Biochemist: The target is a SAF domain-containing protein from unclassified Candidatus Rokubacteria.

Target sequence: MAAVLHLLKGADVSLPLTVIAQEVRAGDDVTVALLPGAPTPAALPAGVLVRRVGADLSCGQLLDLVFAADRVVTW

Starting nanobody: EVQLVESGGGLVQAGGSLRLFCAASGFPPGPFLDSWLRQAPGKRREWVALILPDGTTMYADSVKDRFTISRDNAKNTVSLQMNSLKPEDTAIYFCARRLVYVGPEDGPTQGYWGQGTQVTVSS

Modelled complex:
């Protein structure tokens, strides 16, 4: 079980969603941070925590997540 | 050996400017998320600025429009330009670096921290 943070910036989320689904199935704790301008993904697996930078997260809170996660993935 | 070394700190009058540098050595090729944080005496550490692998920057509200983070990949340095300094900016400033993954690549990531450089802003 690992804490994984995904940083989403762009509109094409097909590959990120596939990877996130695999991580959830493996029992990982998955958080998605939506960077400014990122669209909200339509279909995230249950149990994935979604936060929007500038609305749900400050810059400092984002960095806390970045340095606390076991893995950080940018898209 | 992996190292981050900060420099450029010192004593400056309120309203003045300083530029901090973070020299990175011994790291594998990126991509990296780089950041600056600070800690004033008796206070919790505070994140100041970050720069993403693609160059996107973000800032704490307290320093927005006064501080600028930048990165020079050719020189392996990260900089923080600090303008319009105030006494409340007095702190030890640290650079921090996190290896991140772009796309579906997998593997552990680690955070790295410098030793810090003192900035003192007199009124």
């Amino acid at each position: 079980m690992a804490a994984v943070l995904h940083l989403l910036k762009g509109a094409d989320v097909s590959l990120p969603l596939t990877v996130i689904a695999q991580e959830v199935r493996a029992g990982d704790d998955v958080t998605v941070a939506l960077l400014p301008g990122a669209p909200t993904p339509a279909a995230l697996p249950a149990g994935v925590l979604v936060r929007r930078v500038g609305a749900d997260l400050s810059c400092g809170q984002l960095l806390d997540l970045v340095f606390a996660a076991d893995r950080v993935v940018t898209w | 050996e992996v190292q981050l070394v900060e420099s450029g700190g010192g004593l400056v009058q309120a309203g003045g400017s300083l530029r901090l540098f973070c020299a990175a050595s011994g790291f594998p090729p990126g991509p990296f998320l780089d950041s600056w944080l600070r800690q004033a005496p008796g206070k919790r550490r505070e994140w100041v600025a970050l720069i993403l692998p693609d160059g996107t920057t973000m800032y704490a509200d307290s320093v927005k429009d006064r501080f600028t983070i930048s990165r020079d990949n050719a020189k392996n340095t990260v900089s923080l330009q600090m303008n319009s300094l105030k006494p409340e900016d007095t702190a030890i400033y640290f650079c921090a670096r996190r290896l991140v993954y772009v796309g579906p690549e997998d593997g552990p990531t680690q955070g790295y921290w410098g030793q810090g450089t003192q900035v003192t802003v007199s009124s």

Structural biologist: All the structures and effects on binding here come from a prediction model, not from laboratory measurement.

Biochemist: Numbering each chain sequentially, the first nanobody mutation is Val100→Trp, in CDR3. The valine rests against target Val72 and Thr74. What happens?

Structural biologist: Predicted binding is weaker, and the nanobody cannot be placed reliably. Tryptophan is probably too bulky to lie against this target strand.

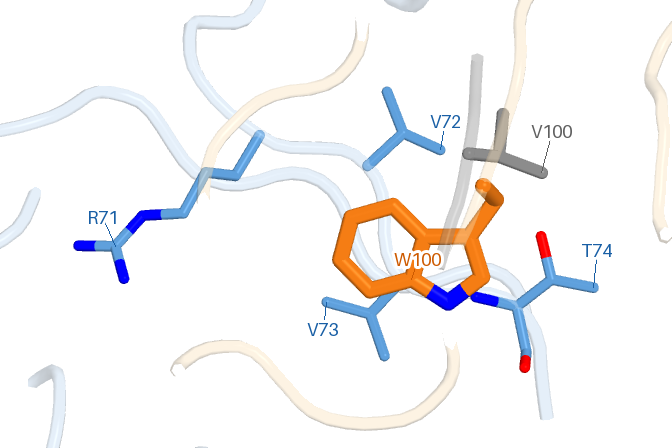
Val100→Trp, with the old side chain gray, the new one orange, and target Arg71, Val72, Val73 and Thr74 blue. Each close-up shows one of several predicted models, with close polar atoms joined by dashes; a bond that most other predictions lack is treated as absent in the text.

Biochemist: What about Ser35→Arg/Val100→Gly? Ser35, in CDR1, touches Leu63 on a target helix.

Structural biologist: The predicted effect is strongly negative, with no dependable model of the complex. Arginine may crowd the helix while glycine gives up the valine's packing, but their shares are unclear.

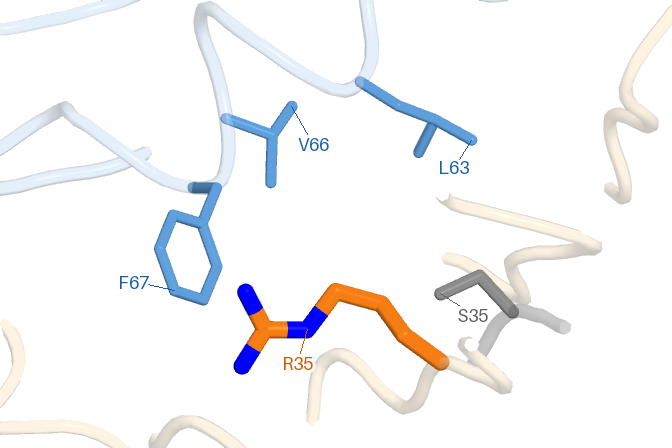
Ser35→Arg beside target Leu63, Val66 and Phe67.

Biochemist: In CDR3, Pro104 lies against target Leu15 and Trp75, and Asp106 forms a salt bridge with target Arg71. How does Pro104→Val/Asp106→Thr fare?

Structural biologist: Predicted binding is about the same. Valine finds no lasting contact and threonine only grazes Arg71, while binder Met58 picks up target Leu35. The salt bridge appears dispensable.

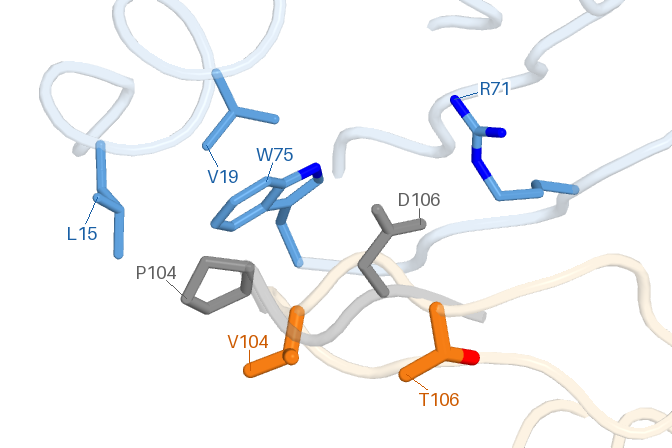
Pro104→Val/Asp106→Thr with target Leu15, Val19, Arg71 and Trp75.

Biochemist: And Leu99→Glu, at a CDR3 position with no consistent target contact?

Structural biologist: It is expected to enhance affinity, and this variant becomes the current lead. Glutamate merely brushes target Val72, but binder Arg98, Tyr101 and Val102 gain packing against target Val72, Arg71 and Thr74, respectively. The benefit may come indirectly, from how the loop settles.

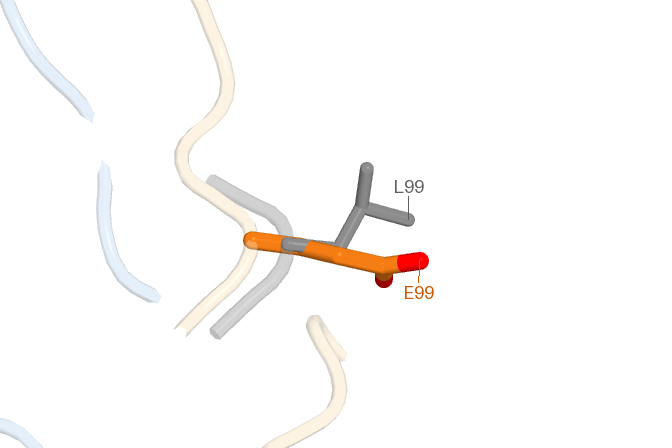
Leu99→Glu, with no target residue near enough to draw.

Biochemist: What does Ser35→Phe do at the contact with target Leu63?

Structural biologist: Its predicted effect is negative. Phenylalanine reaches target Val66 and Phe67 as well, but the binder's framework Trp47 loses target Gly60 and Phe67 and its hydrogen bond to Asp64. The ring seems to make room for itself by disturbing a neighbor's fit.

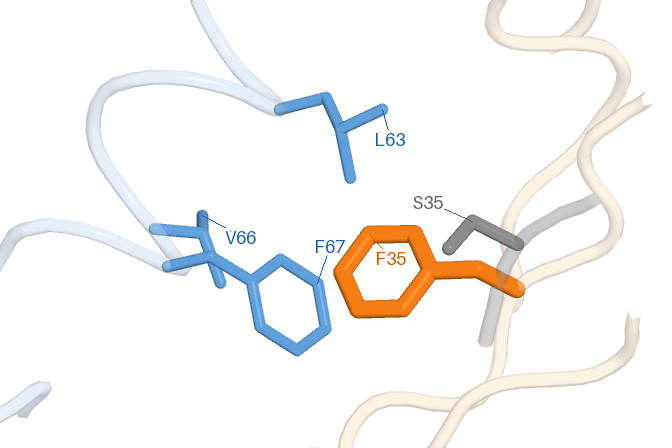
Ser35→Phe against target Leu63, Val66 and Phe67.

Biochemist: Ser35→Glu/Ala96→Leu changes that serine along with a CDR3 alanine touching target Phe67. What follows?

Structural biologist: Predicted binding is far weaker, and no trustworthy arrangement emerges. A charge beside the hydrophobic helix face could be responsible, as could extra bulk at either position.

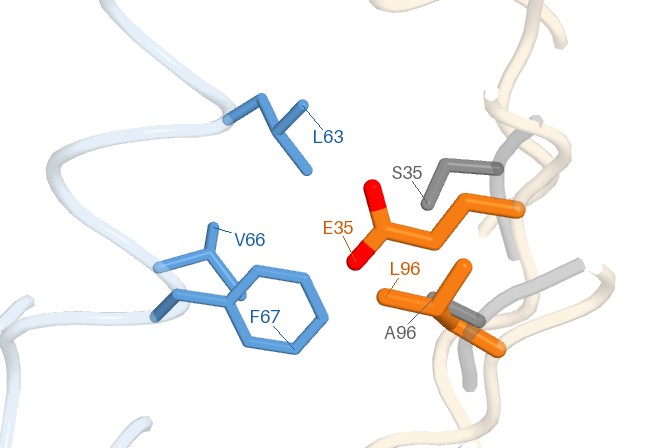
Ser35→Glu/Ala96→Leu near target Leu63, Val66 and Phe67.

Biochemist: Next is Glu99→Met/Thr109→Val. Glu99 brushes target Val72, while Thr109, also in CDR3, leans on target Arg71 and hydrogen-bonds to the backbone of Asp70 and Val72.

Structural biologist: The pair is expected to reduce affinity. Methionine has no stable contact, and valine rests on target Asp70 without either hydrogen bond. Losing threonine's hydroxyl may matter, but the helpful glutamate goes too.

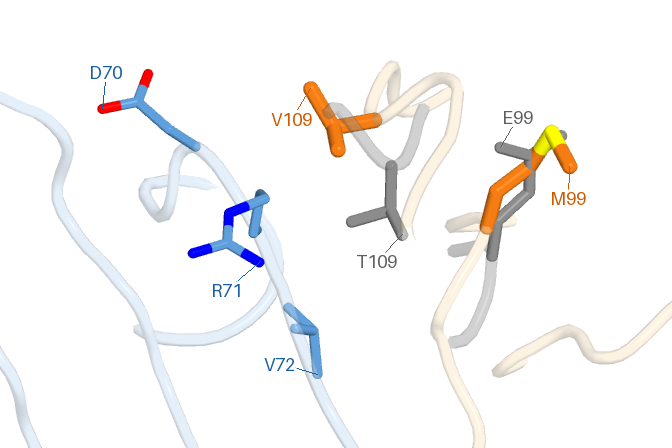
Glu99→Met/Thr109→Val with target Asp70, Arg71 and Val72.

Biochemist: How about Leu52→Ile/Gly107→Tyr? Leu52, in CDR2, meets target Leu35, and Gly107, in CDR3, skims target Arg71.

Structural biologist: The predicted effect is neutral. Isoleucine keeps the Leu35 contact, and tyrosine still only skims Arg71, so its ring apparently finds little to grip.

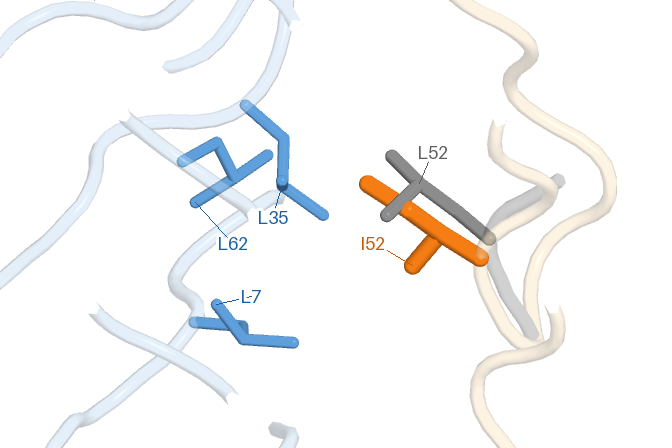
Leu52→Ile among target Leu7, Leu35 and Leu62.

Biochemist: Arg98, in CDR3, hydrogen-bonds to the target backbone at Val66, Ala69 and Asp70, and lies against Val66, Phe67 and Val72. What if it changes along with the threonine beside target Arg71, in Arg98→Lys/Thr109→Leu?

Structural biologist: Predicted binding is weaker. Lysine keeps the packing but drops the bond to target Asp70. Leucine retains its own backbone pairing with Asp70 but loses the bond to target Val72. The missing hydroxyl is again a suspect, though it is not isolated.

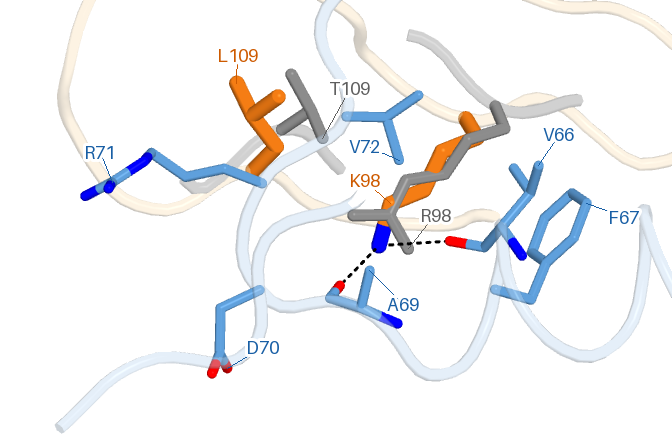
Arg98→Lys/Thr109→Leu with target Val66, Phe67 and Ala69 through Val72.

Biochemist: And Leu50→Met/Gly107→Glu? Leu50, in CDR2, sits on target Cys59, Leu62 and Leu63, whereas Gly107 hardly reaches target Arg71.

Structural biologist: Here the predicted effect is negative. Methionine loses Cys59, glutamate scarcely engages Arg71, and binder Trp47 loses target Asp64 and Phe67. A longer, more flexible side chain at position 50 may unsettle the packing along the helix.

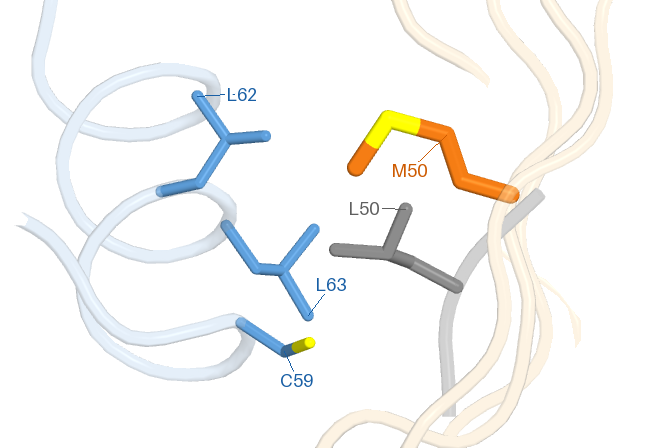
Leu50→Met beside target Cys59, Leu62 and Leu63.

Biochemist: Val102→Ser/Pro104→Phe replaces a CDR3 valine on target Thr74 and the proline on target Leu15 and Trp75. Does that matter?

Structural biologist: Affinity is expected to stay about level. Serine only grazes Thr74, and phenylalanine moves to target Val19, perhaps trading one hydrophobic contact for another.

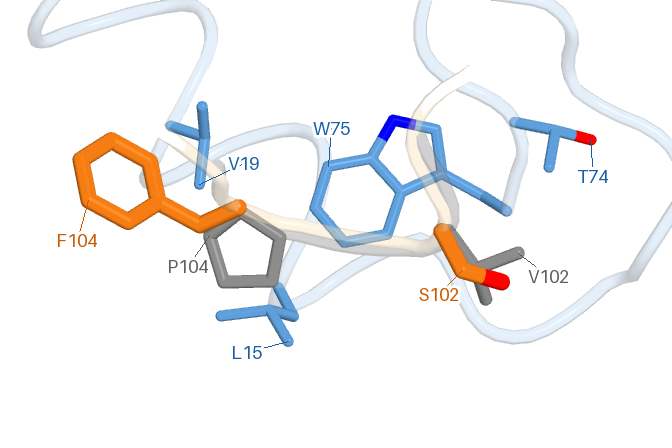
Val102→Ser/Pro104→Phe with target Leu15, Val19, Thr74 and Trp75.

Biochemist: What of Val102→Thr/Gly103→Ala? Both old residues meet target Thr74, the glycine through a hydrogen bond between backbones.

Structural biologist: Predicted binding hardly changes. Both new residues make only glancing contacts, and that bond disappears. Gains elsewhere may compensate, including a hydrogen bond from binder Thr56 to target Lys9.

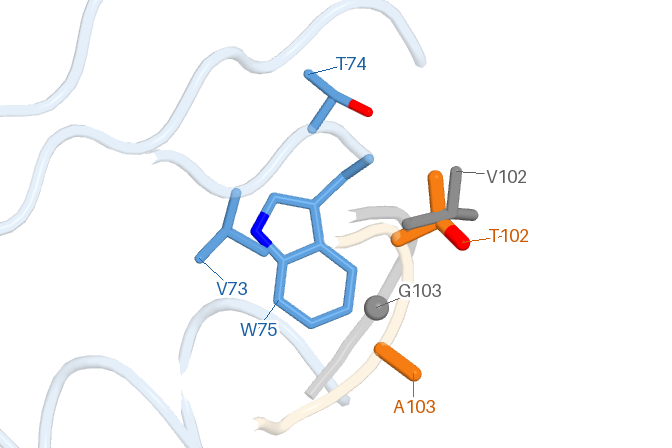
Val102→Thr/Gly103→Ala along target Val73, Thr74 and Trp75.

Biochemist: Then comes Arg98→Lys/Asp106→Thr. Arg98 holds the target backbone at Val66, Ala69 and Asp70, and in the current lead Asp106 only brushes target Arg71.

Structural biologist: The predicted effect is positive, so both mutations join Glu99 in the current lead. Lysine keeps the bonds to Val66 and Ala69, threonine settles against target Val73, and the backbone of binder Tyr101 gains a bond to target Thr74. Threonine may suit that nonpolar neighbor better than aspartate does, but neither mutation appears alone, so the credit belongs to the pair.

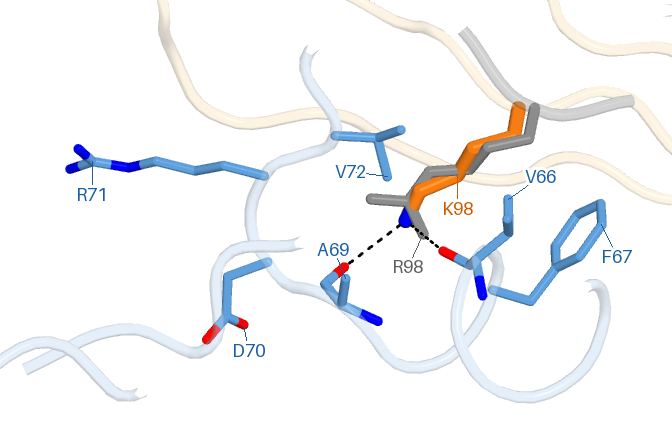
Arg98→Lys with target Val66, Phe67 and Ala69 through Val72.

Biochemist: Pro108, in CDR3, lightly touches target Asp70 and Arg71. What does Pro108→Leu do?

Structural biologist: That mutation is expected to reduce affinity. Leucine presses against Asp70, while target Val73 loses binder Thr106 and meets binder Tyr101 instead. Proline's rigidity probably helps shape the loop, despite its minimal contact.

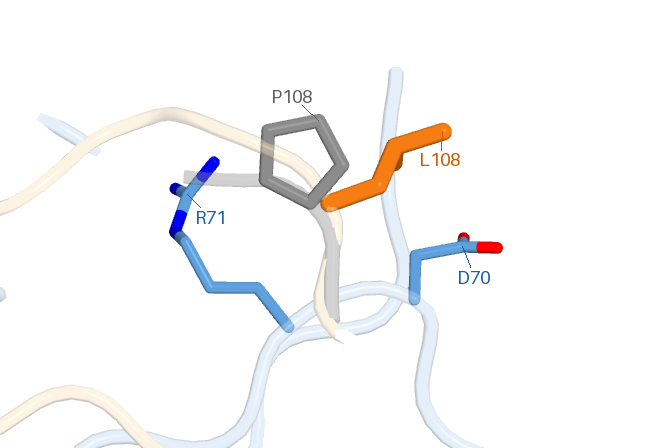
Pro108→Leu next to target Asp70 and Arg71.

Biochemist: And Glu105→Gly/Thr109→Asn? Glu105, in CDR3, grazes target Val73, and Thr109 bonds to the target backbone at Asp70 and Val72.

Structural biologist: Predicted binding is essentially unchanged. Glycine skims target Arg71, while asparagine keeps the backbone pairing with Asp70 and the bond to Val72. Valine and leucine both lose the latter, which suggests that position 109 prefers a polar side chain.

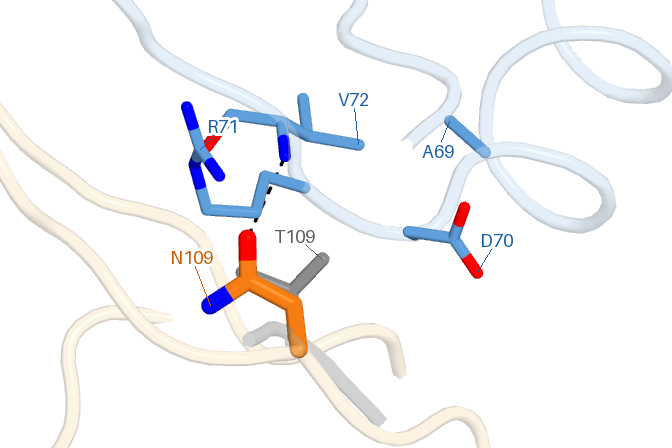
Thr109→Asn with target Ala69, Asp70, Arg71 and Val72.

Biochemist: Met58→Val/Glu105→Gly combines that glycine with a CDR2 mutation. Met58 lies against target Pro36, Cys59 and Leu62. How does it compare?

Structural biologist: Predicted binding is stronger, and both mutations enter the current lead. Valine contacts target Val53 and Cys59, binder Leu50 regains target Leu62, and binder Leu52 meets target Leu7 and Leu35. The glycine backbone hydrogen-bonds to target Arg71. A shorter side chain may let CDR2 nestle closer, although glycine could contribute too.

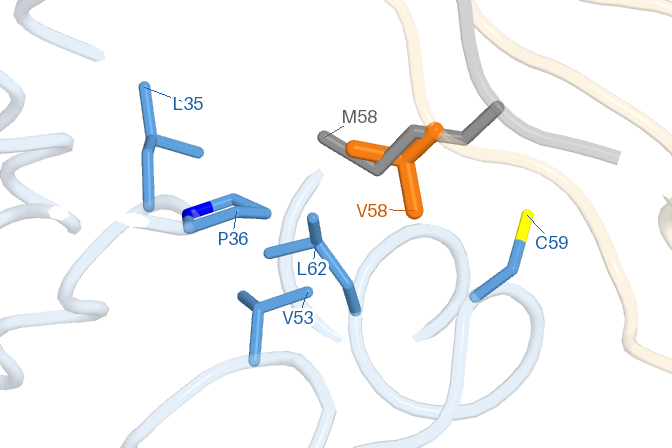
Met58→Val among target Leu35, Pro36, Val53, Cys59 and Leu62.

Biochemist: What happens with Ser35→Asn, at the serine touching target Leu63?

Structural biologist: It is expected to reduce affinity. Asparagine touches target Phe67 as well as Leu63, but binder Val58 loses target Val53. Even a modest increase in size seems too much here, consistent with the other replacements.

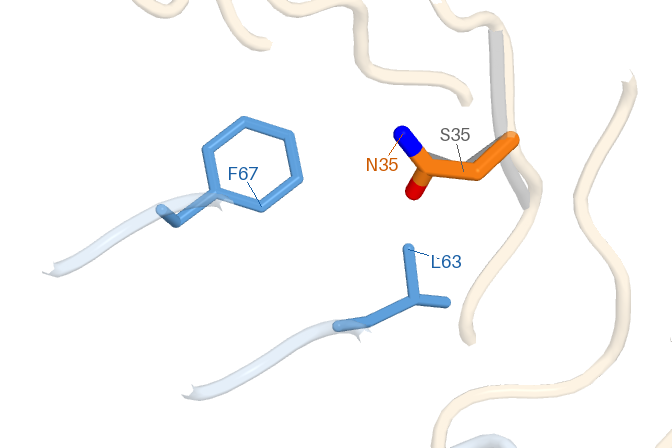
Ser35→Asn beside target Leu63 and Phe67.

Biochemist: How about Leu50→Ile/Pro104→Met? Leu50 now rests on target Leu62 and Leu63, and Pro104 on target Leu15, Val19 and Trp75.

Structural biologist: The predicted effect is strongly negative. Isoleucine keeps both leucine contacts, methionine has no lasting partner, and binder Val58 loses target Val53. Other variants replace Pro104 at little cost, so isoleucine's branching near the backbone may fit the helix poorly. The contacts alone do not explain so large a drop.

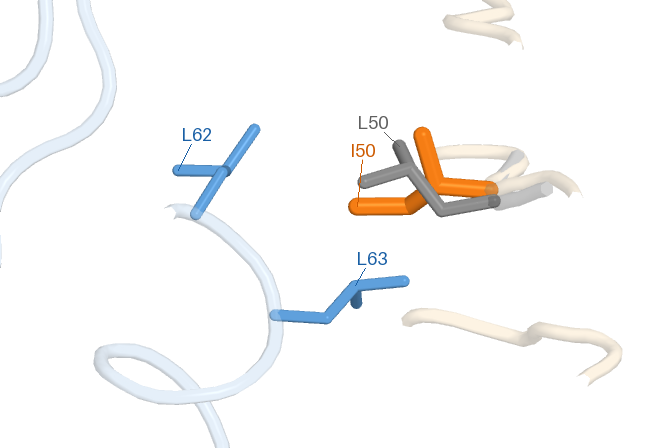
Leu50→Ile against target Leu62 and Leu63.

Biochemist: And Asp54→Glu/Val102→Ile? Asp54, in CDR2, forms a salt bridge with target Lys9, and Val102 now just grazes target Thr74.

Structural biologist: Expected affinity is about the same. The salt bridge and the light touch both persist, so these positions appear to tolerate an extra carbon. The current lead stays.

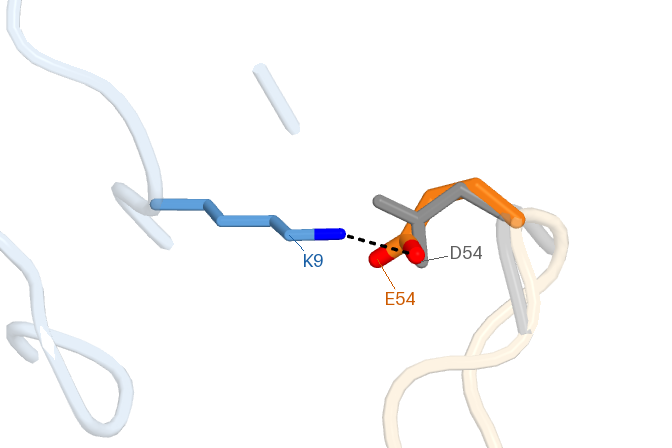
Asp54→Glu with target Lys9.

Biochemist: Which variant is best overall?

Structural biologist: The one carrying Met58→Val/Arg98→Lys/Leu99→Glu/Glu105→Gly/Asp106→Thr. Its predicted binding is far stronger than the starting nanobody's, and its interface is modelled with confidence.

Its sequence: EVQLVESGGGLVQAGGSLRLFCAASGFPPGPFLDSWLRQAPGKRREWVALILPDGTTVYADSVKDRFTISRDNAKNTVSLQMNSLKPEDTAIYFCARKEVYVGPGTGPTQGYWGQGTQVTVSS

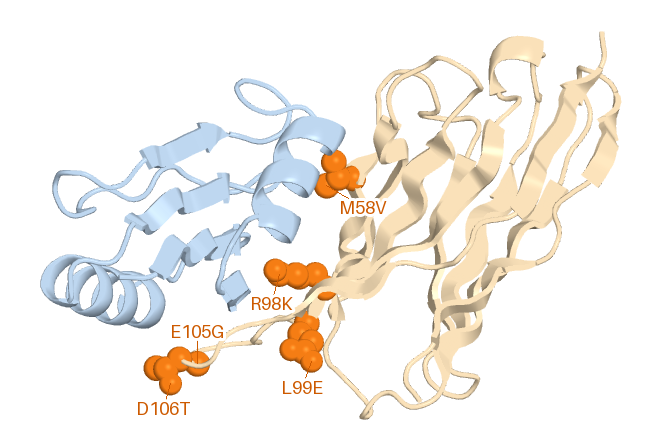
The whole final complex, with the target pale blue, the binder pale orange and the side chains that differ from the start as orange spheres.

Biochemist: So what does this target want from a binder?

Structural biologist: The predictions favor a close, largely hydrophobic fit to the target helix from Cys59 to Phe67, supplied by binder Leu33, Trp47, Leu50, Val58, Ala96 and Trp113, with a small serine at 35. Nearby, binder Leu52 covers target Leu7 and Leu35, and either acidic residue at 54 pairs with target Lys9.

They also favor CDR3 running along the target strand, with binder Tyr101 pairing its backbone to target Val72 and Thr74 and a compact valine at 100. Binder Lys98 and a polar residue at 109 hydrogen-bond to the target backbone, while Glu99 and Pro108 probably support the loop's shape. Binder Gly105 and Thr106 offer their backbones to target Arg71, and position 102 is fairly forgiving.

The models argue against enlarging binder Ser35, putting tryptophan at 100 or replacing Pro108 with leucine. Less certainly, because the evidence comes from paired mutations, they also disfavor replacing Leu50 or making position 109 purely hydrophobic.